# Mutating a nanobody against a TipAS antibiotic-recognition domain

The target is a TipAS antibiotic-recognition domain-containing protein from Bacillales.

Target sequence: MHIFNHSSVLPLKEQYANEARLIYGETDAYKVYNETMENLSADEKEKRFSDIEEIYKQIASCIDQDPSSDEVQRLIEEWKENLMHFMTCDEELLACIAHTYKFDARFKSYFNQYGNEGLADFLYSAIMQNINR

Starting nanobody (numbered sequentially along the chain): QVQLQESGGGLVQAGGSLRLSCAASGSISRYSVMTWYRQAPGKQREWVATMIGNVYKIYASSVEGRFTLSRDNAKNTVYLQMNSLKPEDTAVYYCNLAQGVKEYWGQGTQVTVSS

Modelled complex:
């Protein structure tokens, strides 16, 4: 049935750890990211994950809109602000993250839980529109 | 402007191997996305494999376990090692580079796998 498909959905925490690894590679910055996460209290981690999950839900509700719309782009700005708690966000890094959503089935599976199989591709498009402004 | 040059294509018998190269004319960012696509005659272009940055490698299920990406940053080149080739791998292989919003395509290199 779907047990292996559902079991390939990354927990939200593991998703962020993988994004950080992708973004920083195997650099000293990845060590700093890990240290930052280890220094957050459980409540601080929970709030940050809850905030980004809410942003994903709001973007999912907009999936029928143009990715460049003001509403979608405001949500992408909120998404970027959430990321800046963990890392410096420049154009190349944001494009890099967007491409993981385009190509990595584990991220696609994660985003499908918000009720639309197209959310990962929508996020890719919305992020790329944002950095192209 | 970056230019991409694919090489390493050719004719090989089933079960054989080829190594494709995609050389970039300028520096490749550590956040670059290098993607291989292929297109057989009469078919839509198909995603094959993507290398994100220096370490993150993703493969289409049809090639996983047989194809391997690698990168030589000193030469600004990404490689696709293709092993255990099958006739259905026959296609023109294209590399794509994405750096930020900029996207570049190579001219393609023909891979033909005879049975």
């Amino acid at each position: 049935m779907h047990i292996f498909n559902h079991s390939s959905v990354l927990p939200l925490k593991e998703q962020y750890a993988n994004e950080a690894r992708l973004i920083y590679g195997e650099t000293d910055a990845y060590k700093v990211y890990n240290e930052t996460m280890e220094n957050l209290s459980a409540d601080e981690k929970e709030k940050r994950f809850s905030d980004i999950e809410e942003i994903y839900k709001q973007i999912a509700s907009c999936i029928d809109q143009d990715p460049s719309s003001d509403e979608v782009q405001r949500l992408i700005e909120e998404w970027k602000e959430n990321l800046m708690h963990f890392m410096t966000c420049d154009e190349e890094l944001l494009a890099c993250i967007a491409h993981t959503y385009k190509f990595d089935a584990r991220f696609k599976s994660y985003f499908n839980q918000y009720g639309n199989e197209g959310l990962a591709d929508f996020l890719y498009s919305a992020i790329m529109q944002n950095i192209n402004r | 402007q970056v230019q991409l040059q694919e090489s390493g294509g050719g004719l090989v018998q089933a079960g054989g191997s080829l190594r494709l190269s995609c050389a970039a004319s300028g520096s490749i960012s550590r956040y670059s996305v290098m993607t291989w696509y292929r297109q057989a005659p009469g078919k839509q272009r198909e995603w094959v494999a993507t290398m994100i940055g220096n370490v993150y490698k993703i493969y289409a299920s049809s090639v996983e376990g047989r194809f391997t990406l690698s990168r030589d940053n000193a030469k600004n080149t990404v490689y696709l090692q293709m092993n255990s080739l099958k006739p259905e791998d026959t296609a023109v292989y294209y590399c794509n580079l994405a750096q930020g919003v900029k996207e570049y395509w190579g001219q393609g290199t023909q891979v033909t796998v005879s049975s």

All structures and binding effects here were computed, and none was measured.

## 1. N54E/Q99R

Binder Asn54 in CDR2 had no steady target contact, and Gln99 in CDR3 only grazed target Glu92. In silico, this variant's affinity improved over the starting nanobody, making it the working design.

Arg99 formed a salt bridge with Glu92, while binder Ser29 lost its hydrogen bond to that residue. Glu54 made no steady contact. The charge pairing is a plausible explanation, although neither mutation was tested alone.

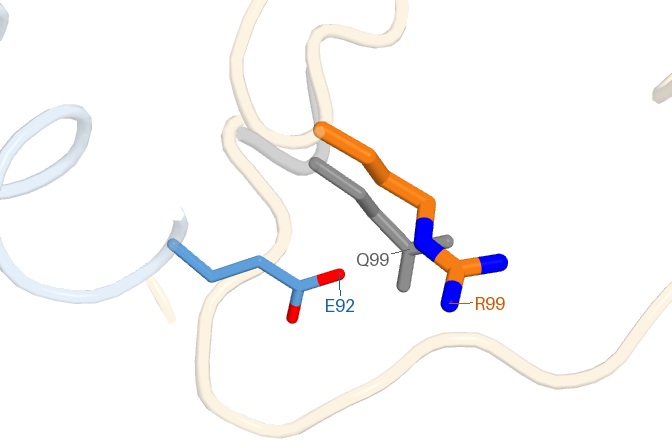
Q99R beside target Glu92, with the old side chain gray, the new one orange and target residues blue. Only one of the repeated predictions is pictured each time, with dashes for its possible hydrogen bonds; the text counts only contacts that most of the models share.

## 2. R30P/V55L

Arg30 in CDR1 brushed target Ile23, Tyr24 and Thr27, and Val55 in CDR2 brushed Leu22. Computationally, the binder carrying both mutations bound more favorably than the working design and replaced it.

Leu55 packed against target Leu22 and Gly25 and made a backbone-to-backbone hydrogen bond with Leu22. Binder Glu54 paired likewise with Ile23, Ser29 regained its bond to Glu92, and Val33 reached Cys96. Pro30 made little contact but may have stiffened CDR1, so either mutation could have helped.

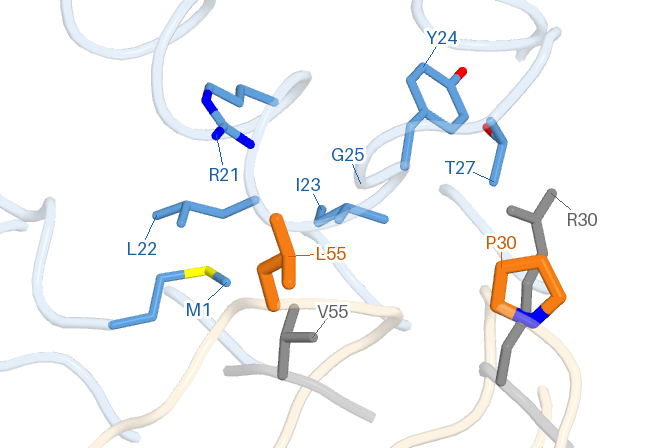
V55L and R30P with target Arg21 through Gly25 and Thr27.

## 3. L55E/V101F

Leu55 lay against target Leu22 and Gly25, and Val101 in CDR3 against Ile131 and Asn132. Predicted binding after these mutations was reduced, so both were dropped.

Phe101 kept those contacts and added target Glu91. Glu55 sat near target Glu26, and the backbone bonds from CDR2 to Leu22 and Ile23 disappeared. Repulsion between the glutamates may have pushed the loop away.

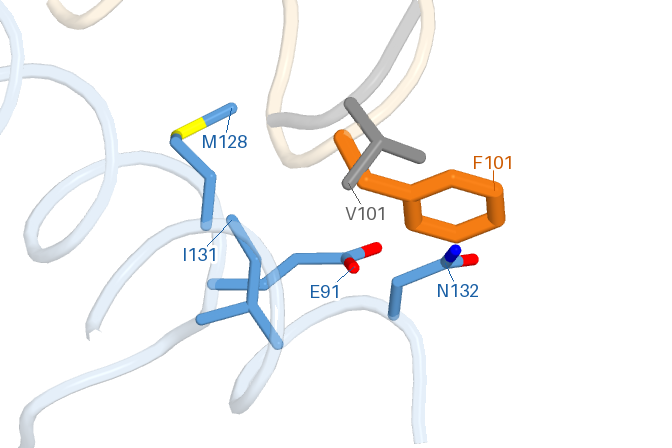
V101F with target Glu91, Met128, Ile131 and Asn132.

## 4. Y31H/G100V

Tyr31 in CDR1 packed against target Tyr24, Glu92 and Leu93. Gly100 in CDR3 lightly touched the region around Glu91 and Ile131. Predicted affinity went down, and the working design stood.

His31 hydrogen-bonded to target Glu92 but left Tyr24 and Leu93, while Val100 pressed against Glu91 and Glu92. Binder Glu54 also lost its bond to Ile23. A new polar contact apparently could not repay the lost packing, though Val100 may share the blame.

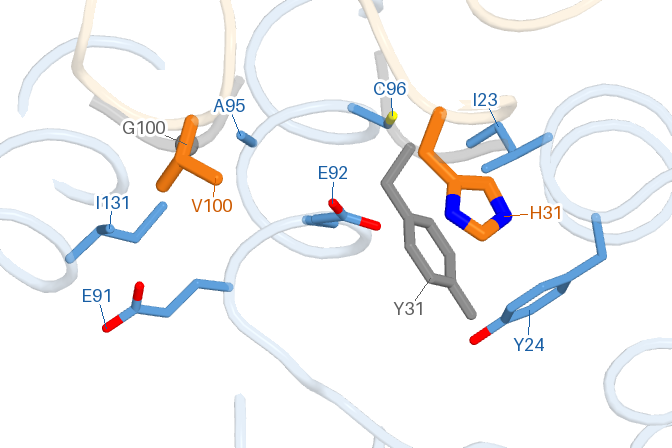
Y31H and G100V near target Tyr24, Glu91, Glu92 and Cys96.

## 5. L55Y

Leu55 supplied both packing and a backbone bond at target Leu22. In silico, affinity with tyrosine declined, and leucine stayed.

Tyr55 packed against target Tyr24 and Gly25 instead, and positions 54 and 55 both lost their backbone bonds. The rigid ring probably could not fit with the two main chains paired.

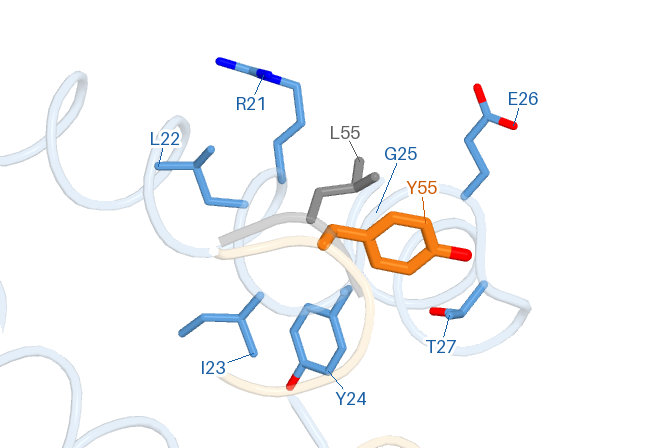
L55Y with target Arg21 through Thr27.

## 6. S29Y/T35F

In CDR1, Ser29 hydrogen-bonded to target Glu92 and Thr35 touched Phe103. The computed binding compared unfavorably with the working design, so neither mutation was kept.

Tyr29 traded the hydrogen bond for packing against target Thr27. Phe35 reached His99 and Phe103, but binder Thr50 lost Phe103, suggesting that the added ring partly displaced an existing contact.

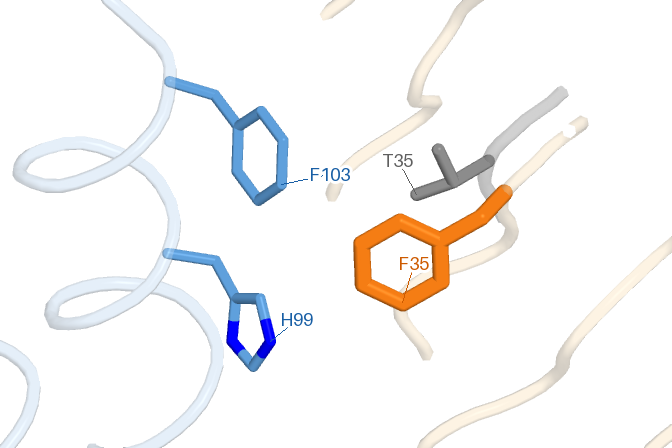
T35F with target His99 and Phe103.

## 7. Y31H/I52P

Tyr31 contacted target Tyr24, Glu92 and Leu93, while Ile52 in CDR2 rested on helical residues Cys96, His99 and Thr100. Binding was predicted to weaken, and the pair was discarded.

His31 lost target Tyr24, and Pro52 only skimmed the helix. Binder Tyr56 gained a hydrogen bond to Arg106, but positions 54 and 55 lost their backbone bonds. Proline may have distorted CDR2 besides offering less surface.

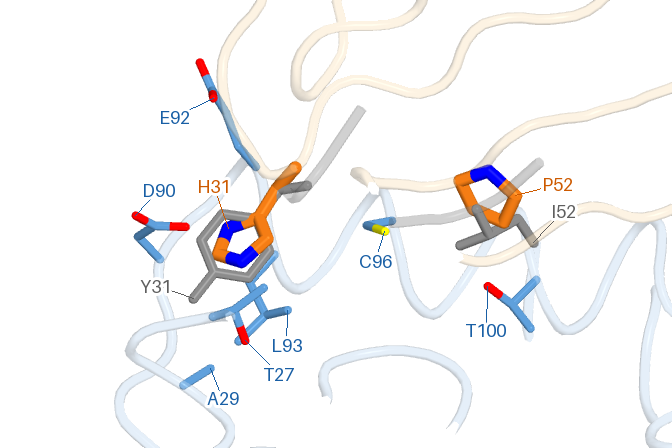
Y31H and I52P near target Glu92, Leu93, Cys96 and Thr100.

## 8. I52L

This mutation swapped Ile52, on target Cys96, His99 and Thr100, for its isomer. Predicted affinity fell, so isoleucine remained.

Leu52 touched the same residues, yet binder Glu54 lost target Ile23 and Tyr24, and Leu55 lost Gly25. Isoleucine branches closer to the backbone, and that shape may position the rest of CDR2.

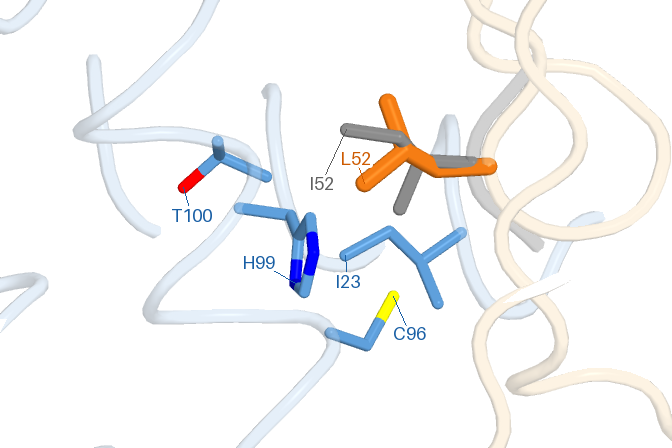
I52L with target Ile23, Cys96, His99 and Thr100.

## 9. G53R

Gly53 in CDR2 made only glancing contact with target Leu22 and Ile23. In silico, affinity declined sharply, and the mutation was dropped.

Arg53 packed against Ile23 and hydrogen-bonded to its backbone, but binder Glu54 lost its own bond there. Tyr31 also left target Tyr24, and Val33 left Cys96. Glycine probably permits a close approach or backbone turn that a large residue disrupts.

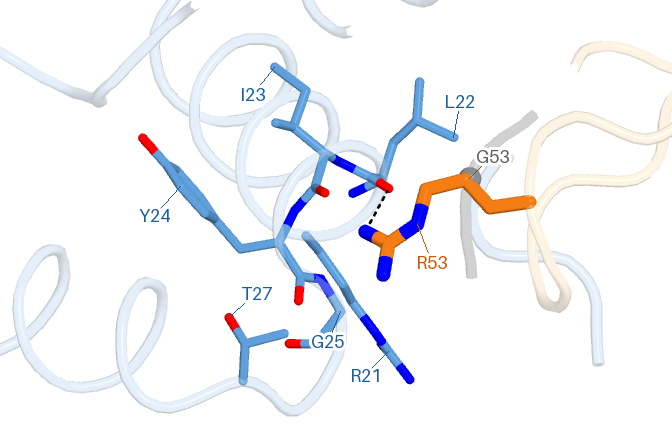
G53R with target Arg21 through Gly25 and Thr27.

## 10. V33A

Val33 in CDR1 sat against target Cys96 and His99. Computationally, the alanine variant bound far less favorably than the working design, which was retained.

Ala33 had no steady contact. Binder Ile52 also came off target His99 and Thr100, and Glu54 lost its bond to Ile23. Valine seems to support neighboring contacts as well as its own.

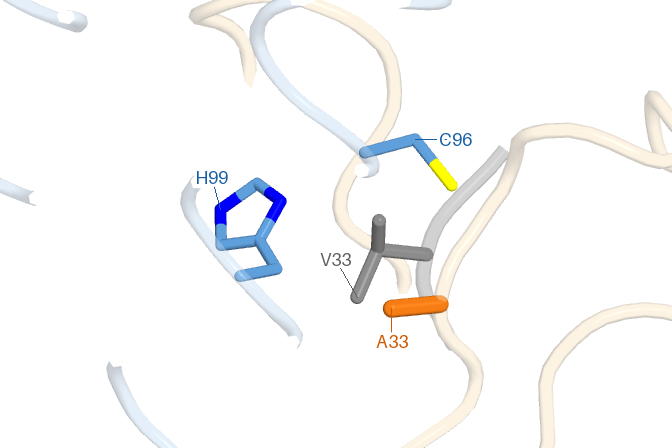
V33A with target Cys96 and His99.

## 11. P30A/Y31H

Pro30 grazed target Ile23 and Cys96, and Tyr31 covered Tyr24, Glu92 and Leu93. Predicted binding was reduced, so both original residues stayed.

Ala30 made no steady contact, His31 kept only target Glu92, and positions 54 and 55 lost their backbone bonds. Histidine may cover this patch poorly, but it was always tested alongside another mutation.

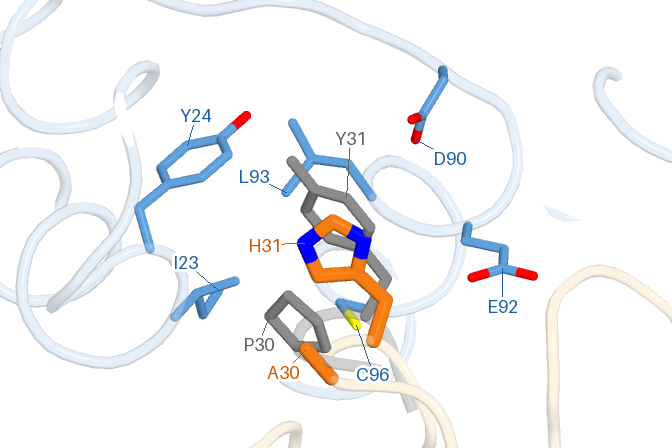
Y31H and P30A near target Ile23, Tyr24, Glu92, Leu93 and Cys96.

## 12. P30V/V33T

Pro30 lay lightly on target Ile23 and Cys96, while Val33 packed against Cys96 and His99. Predicted affinity dropped, leaving the working design unchanged.

Val30 merely brushed target Thr27. Thr33 hydrogen-bonded to His99 but lost Cys96, and CDR2 lost some packing at Tyr24 and Gly25. Threonine resembles valine in shape, so its polarity may have hurt, as may losing the proline.

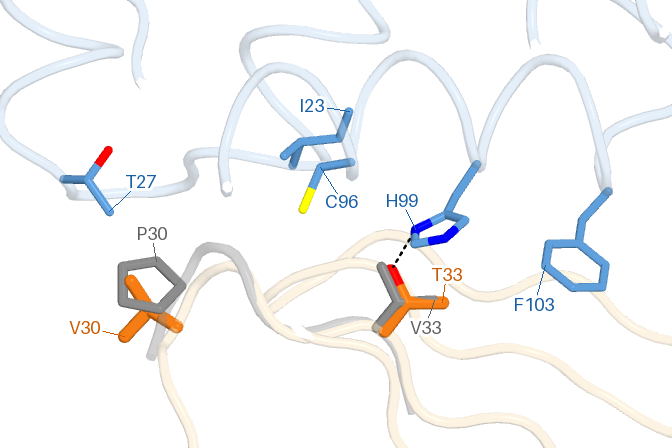
V33T and P30V with target Ile23, Thr27, Cys96, His99 and Phe103.

## 13. I52G/E54W

Ile52 rested on the target helix. Glu54 by now bonded to the Ile23 backbone and packed against Tyr24 and Gly25. In silico, affinity declined steeply, and neither mutation was kept.

Gly52 had no steady contact. Trp54 preserved the backbone bond but packed against target Glu26 instead. Scattered gains elsewhere apparently could not replace the isoleucine, although tryptophan may also have contributed to the decline.

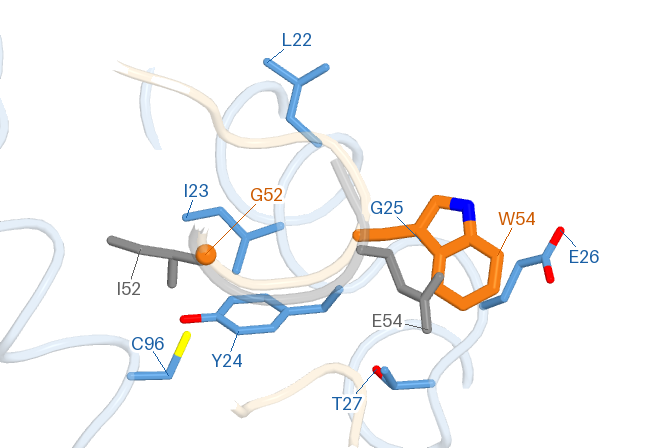
E54W and I52G with target Leu22 through Thr27 and Cys96.

## 14. Y31M

Tyr31 packed against target Tyr24, Glu92 and Leu93. Computationally, the methionine variant bound more favorably and became the working design.

Met31 kept those contacts and added target Ile23 and Cys96, while binder Val101 gained a backbone hydrogen bond to Glu91. The flexible, nonpolar side chain probably fitted between the target's two helical segments better than a flat ring.

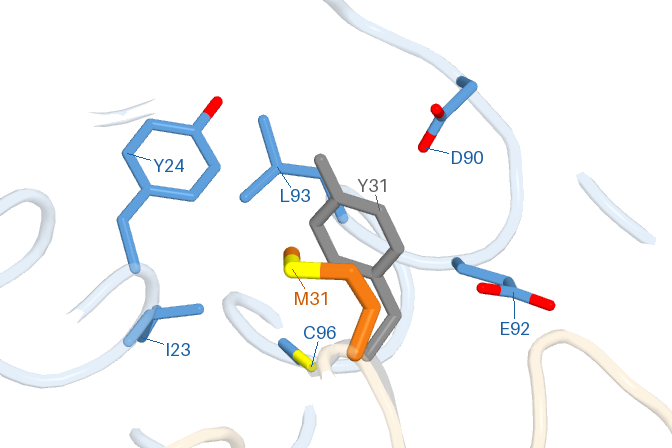
Y31M with target Ile23, Tyr24, Asp90, Glu92, Leu93 and Cys96.

## 15. V101I

Val101 bonded through its backbone to target Glu91 and packed against Ile131 and Asn132. Predicted binding was essentially unchanged, and valine was retained.

Ile101 kept the bond and Asn132 but lost Ile131, and binder Tyr56 stopped packing against Asp104. The extra carbon seemed to offer no net benefit.

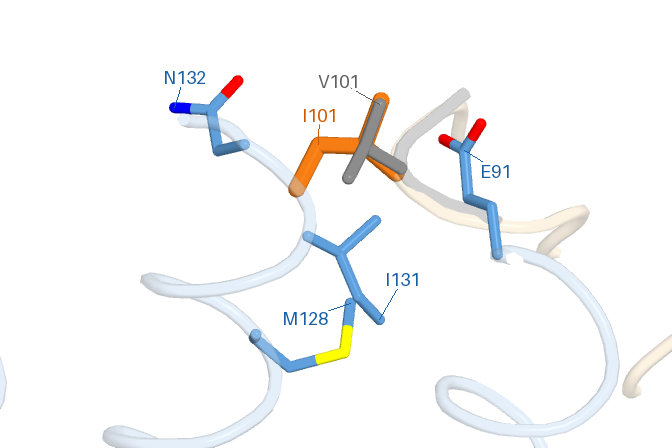
V101I with target Glu91, Met128, Ile131 and Asn132.

## 16. M31V/L55R

Met31 spanned the patch from target Ile23 to Cys96, and Leu55 held Leu22 and Gly25. Predicted affinity went down substantially, so both mutations were discarded.

The nanobody adopted a different pose, with Val31 on target Glu91 and Arg55 forming salt bridges to Asp90 and Glu92. Losing both hydrophobic anchors probably undermined the original arrangement, and the new charge pairs did not compensate.

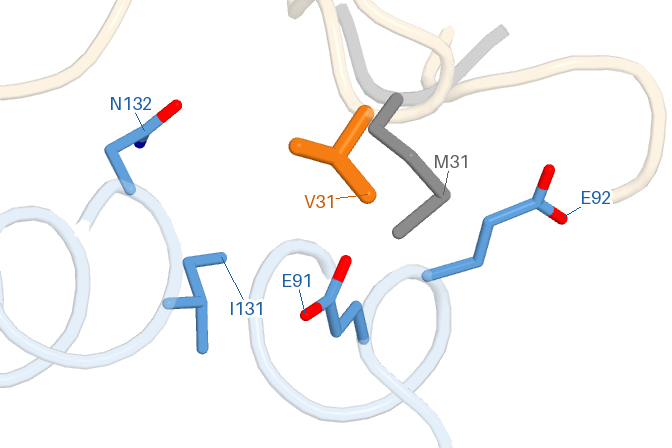
M31V near target Glu91, Glu92, Ile131 and Asn132, with the old binder overlaid on the new pose.

## 17. T35V/G53Y

At this stage Thr35 only grazed target Phe103, and Gly53 grazed Ile23 and Cys96. In silico, affinity fell far below that of the working design, which stood.

Val35 packed against Phe103, but Tyr53 hardly reached Leu22, and binder Glu54 lost its hold on target Ile23 through Gly25. Given the G53R result, replacing glycine is the likelier cause.

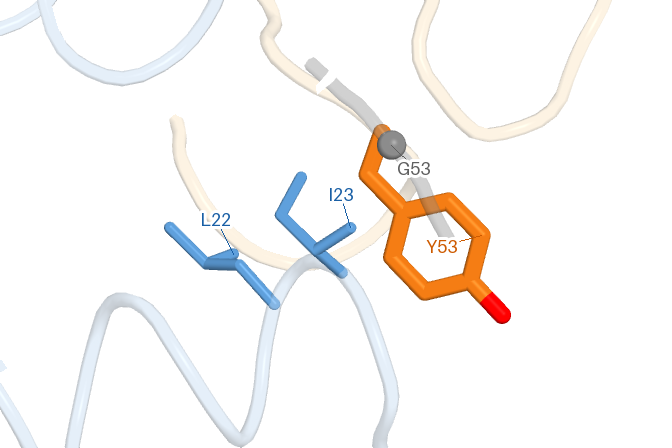
G53Y with target Leu22 and Ile23.

## 18. V33L

Val33 packed against target Cys96 and His99. The computed binding with leucine was much less favorable, and valine stayed.

Leu33 kept both contacts, but binder Ile52 lost target His99 and Thr100, and Thr50 lost Phe103. The longer side chain probably held its neighbors off the helix. With alanine also faring badly, this site appears to demand a close size match.

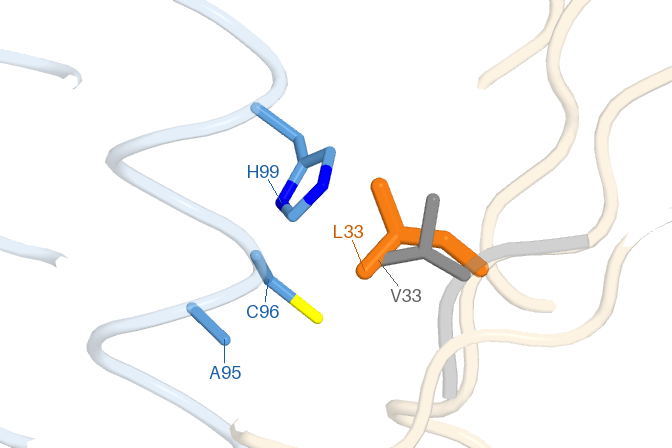
V33L with target Ala95, Cys96 and His99.

## The resulting design

The best design came from variant 14 and carried R30P/Y31M/N54E/V55L/Q99R. Its predicted binding was far better than the starting nanobody's, with a confidently modelled interface.

Final sequence: QVQLQESGGGLVQAGGSLRLSCAASGSISPMSVMTWYRQAPGKQREWVATMIGELYKIYASSVEGRFTLSRDNAKNTVYLQMNSLKPEDTAVYYCNLARGVKEYWGQGTQVTVSS

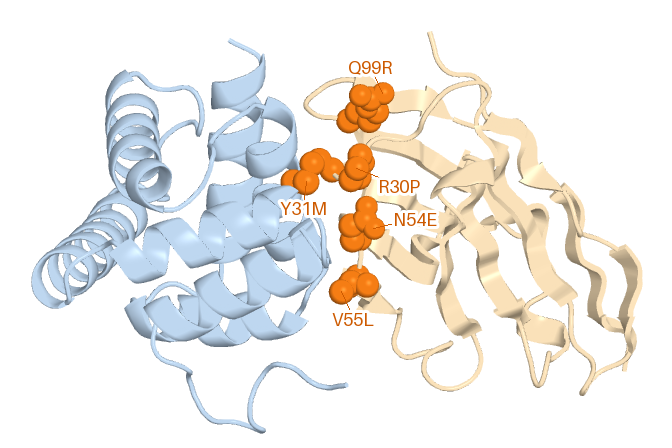
The final complex, with the target pale blue, the binder pale orange and side chains that differ from the start as orange spheres.

## What this target wants

The predictions favor closely fitted nonpolar side chains along the target helix: flexible Met31 between target Ile23 and Leu93, compact Val33 on Cys96 and His99, and Ile52 reaching Thr100. Binder Trp47, Thr50 and Ile58 contact target Phe103, though none was varied.

They also favor backbone pairing between binder residues 54 to 56 and target Leu22 and Ile23, with glycine at 53 and leucine at 55. Around target Glu92, they favor retaining binder Ser29 and Arg99 as polar partners, and nearby position 101 accepts valine or isoleucine.

The changes to avoid are bulk at binder position 53, resizing Val33, reshaping Ile52, and an aromatic or charged residue at 55. New hydrogen bonds and salt bridges did not improve predicted binding when they came at the expense of that packing and backbone pairing.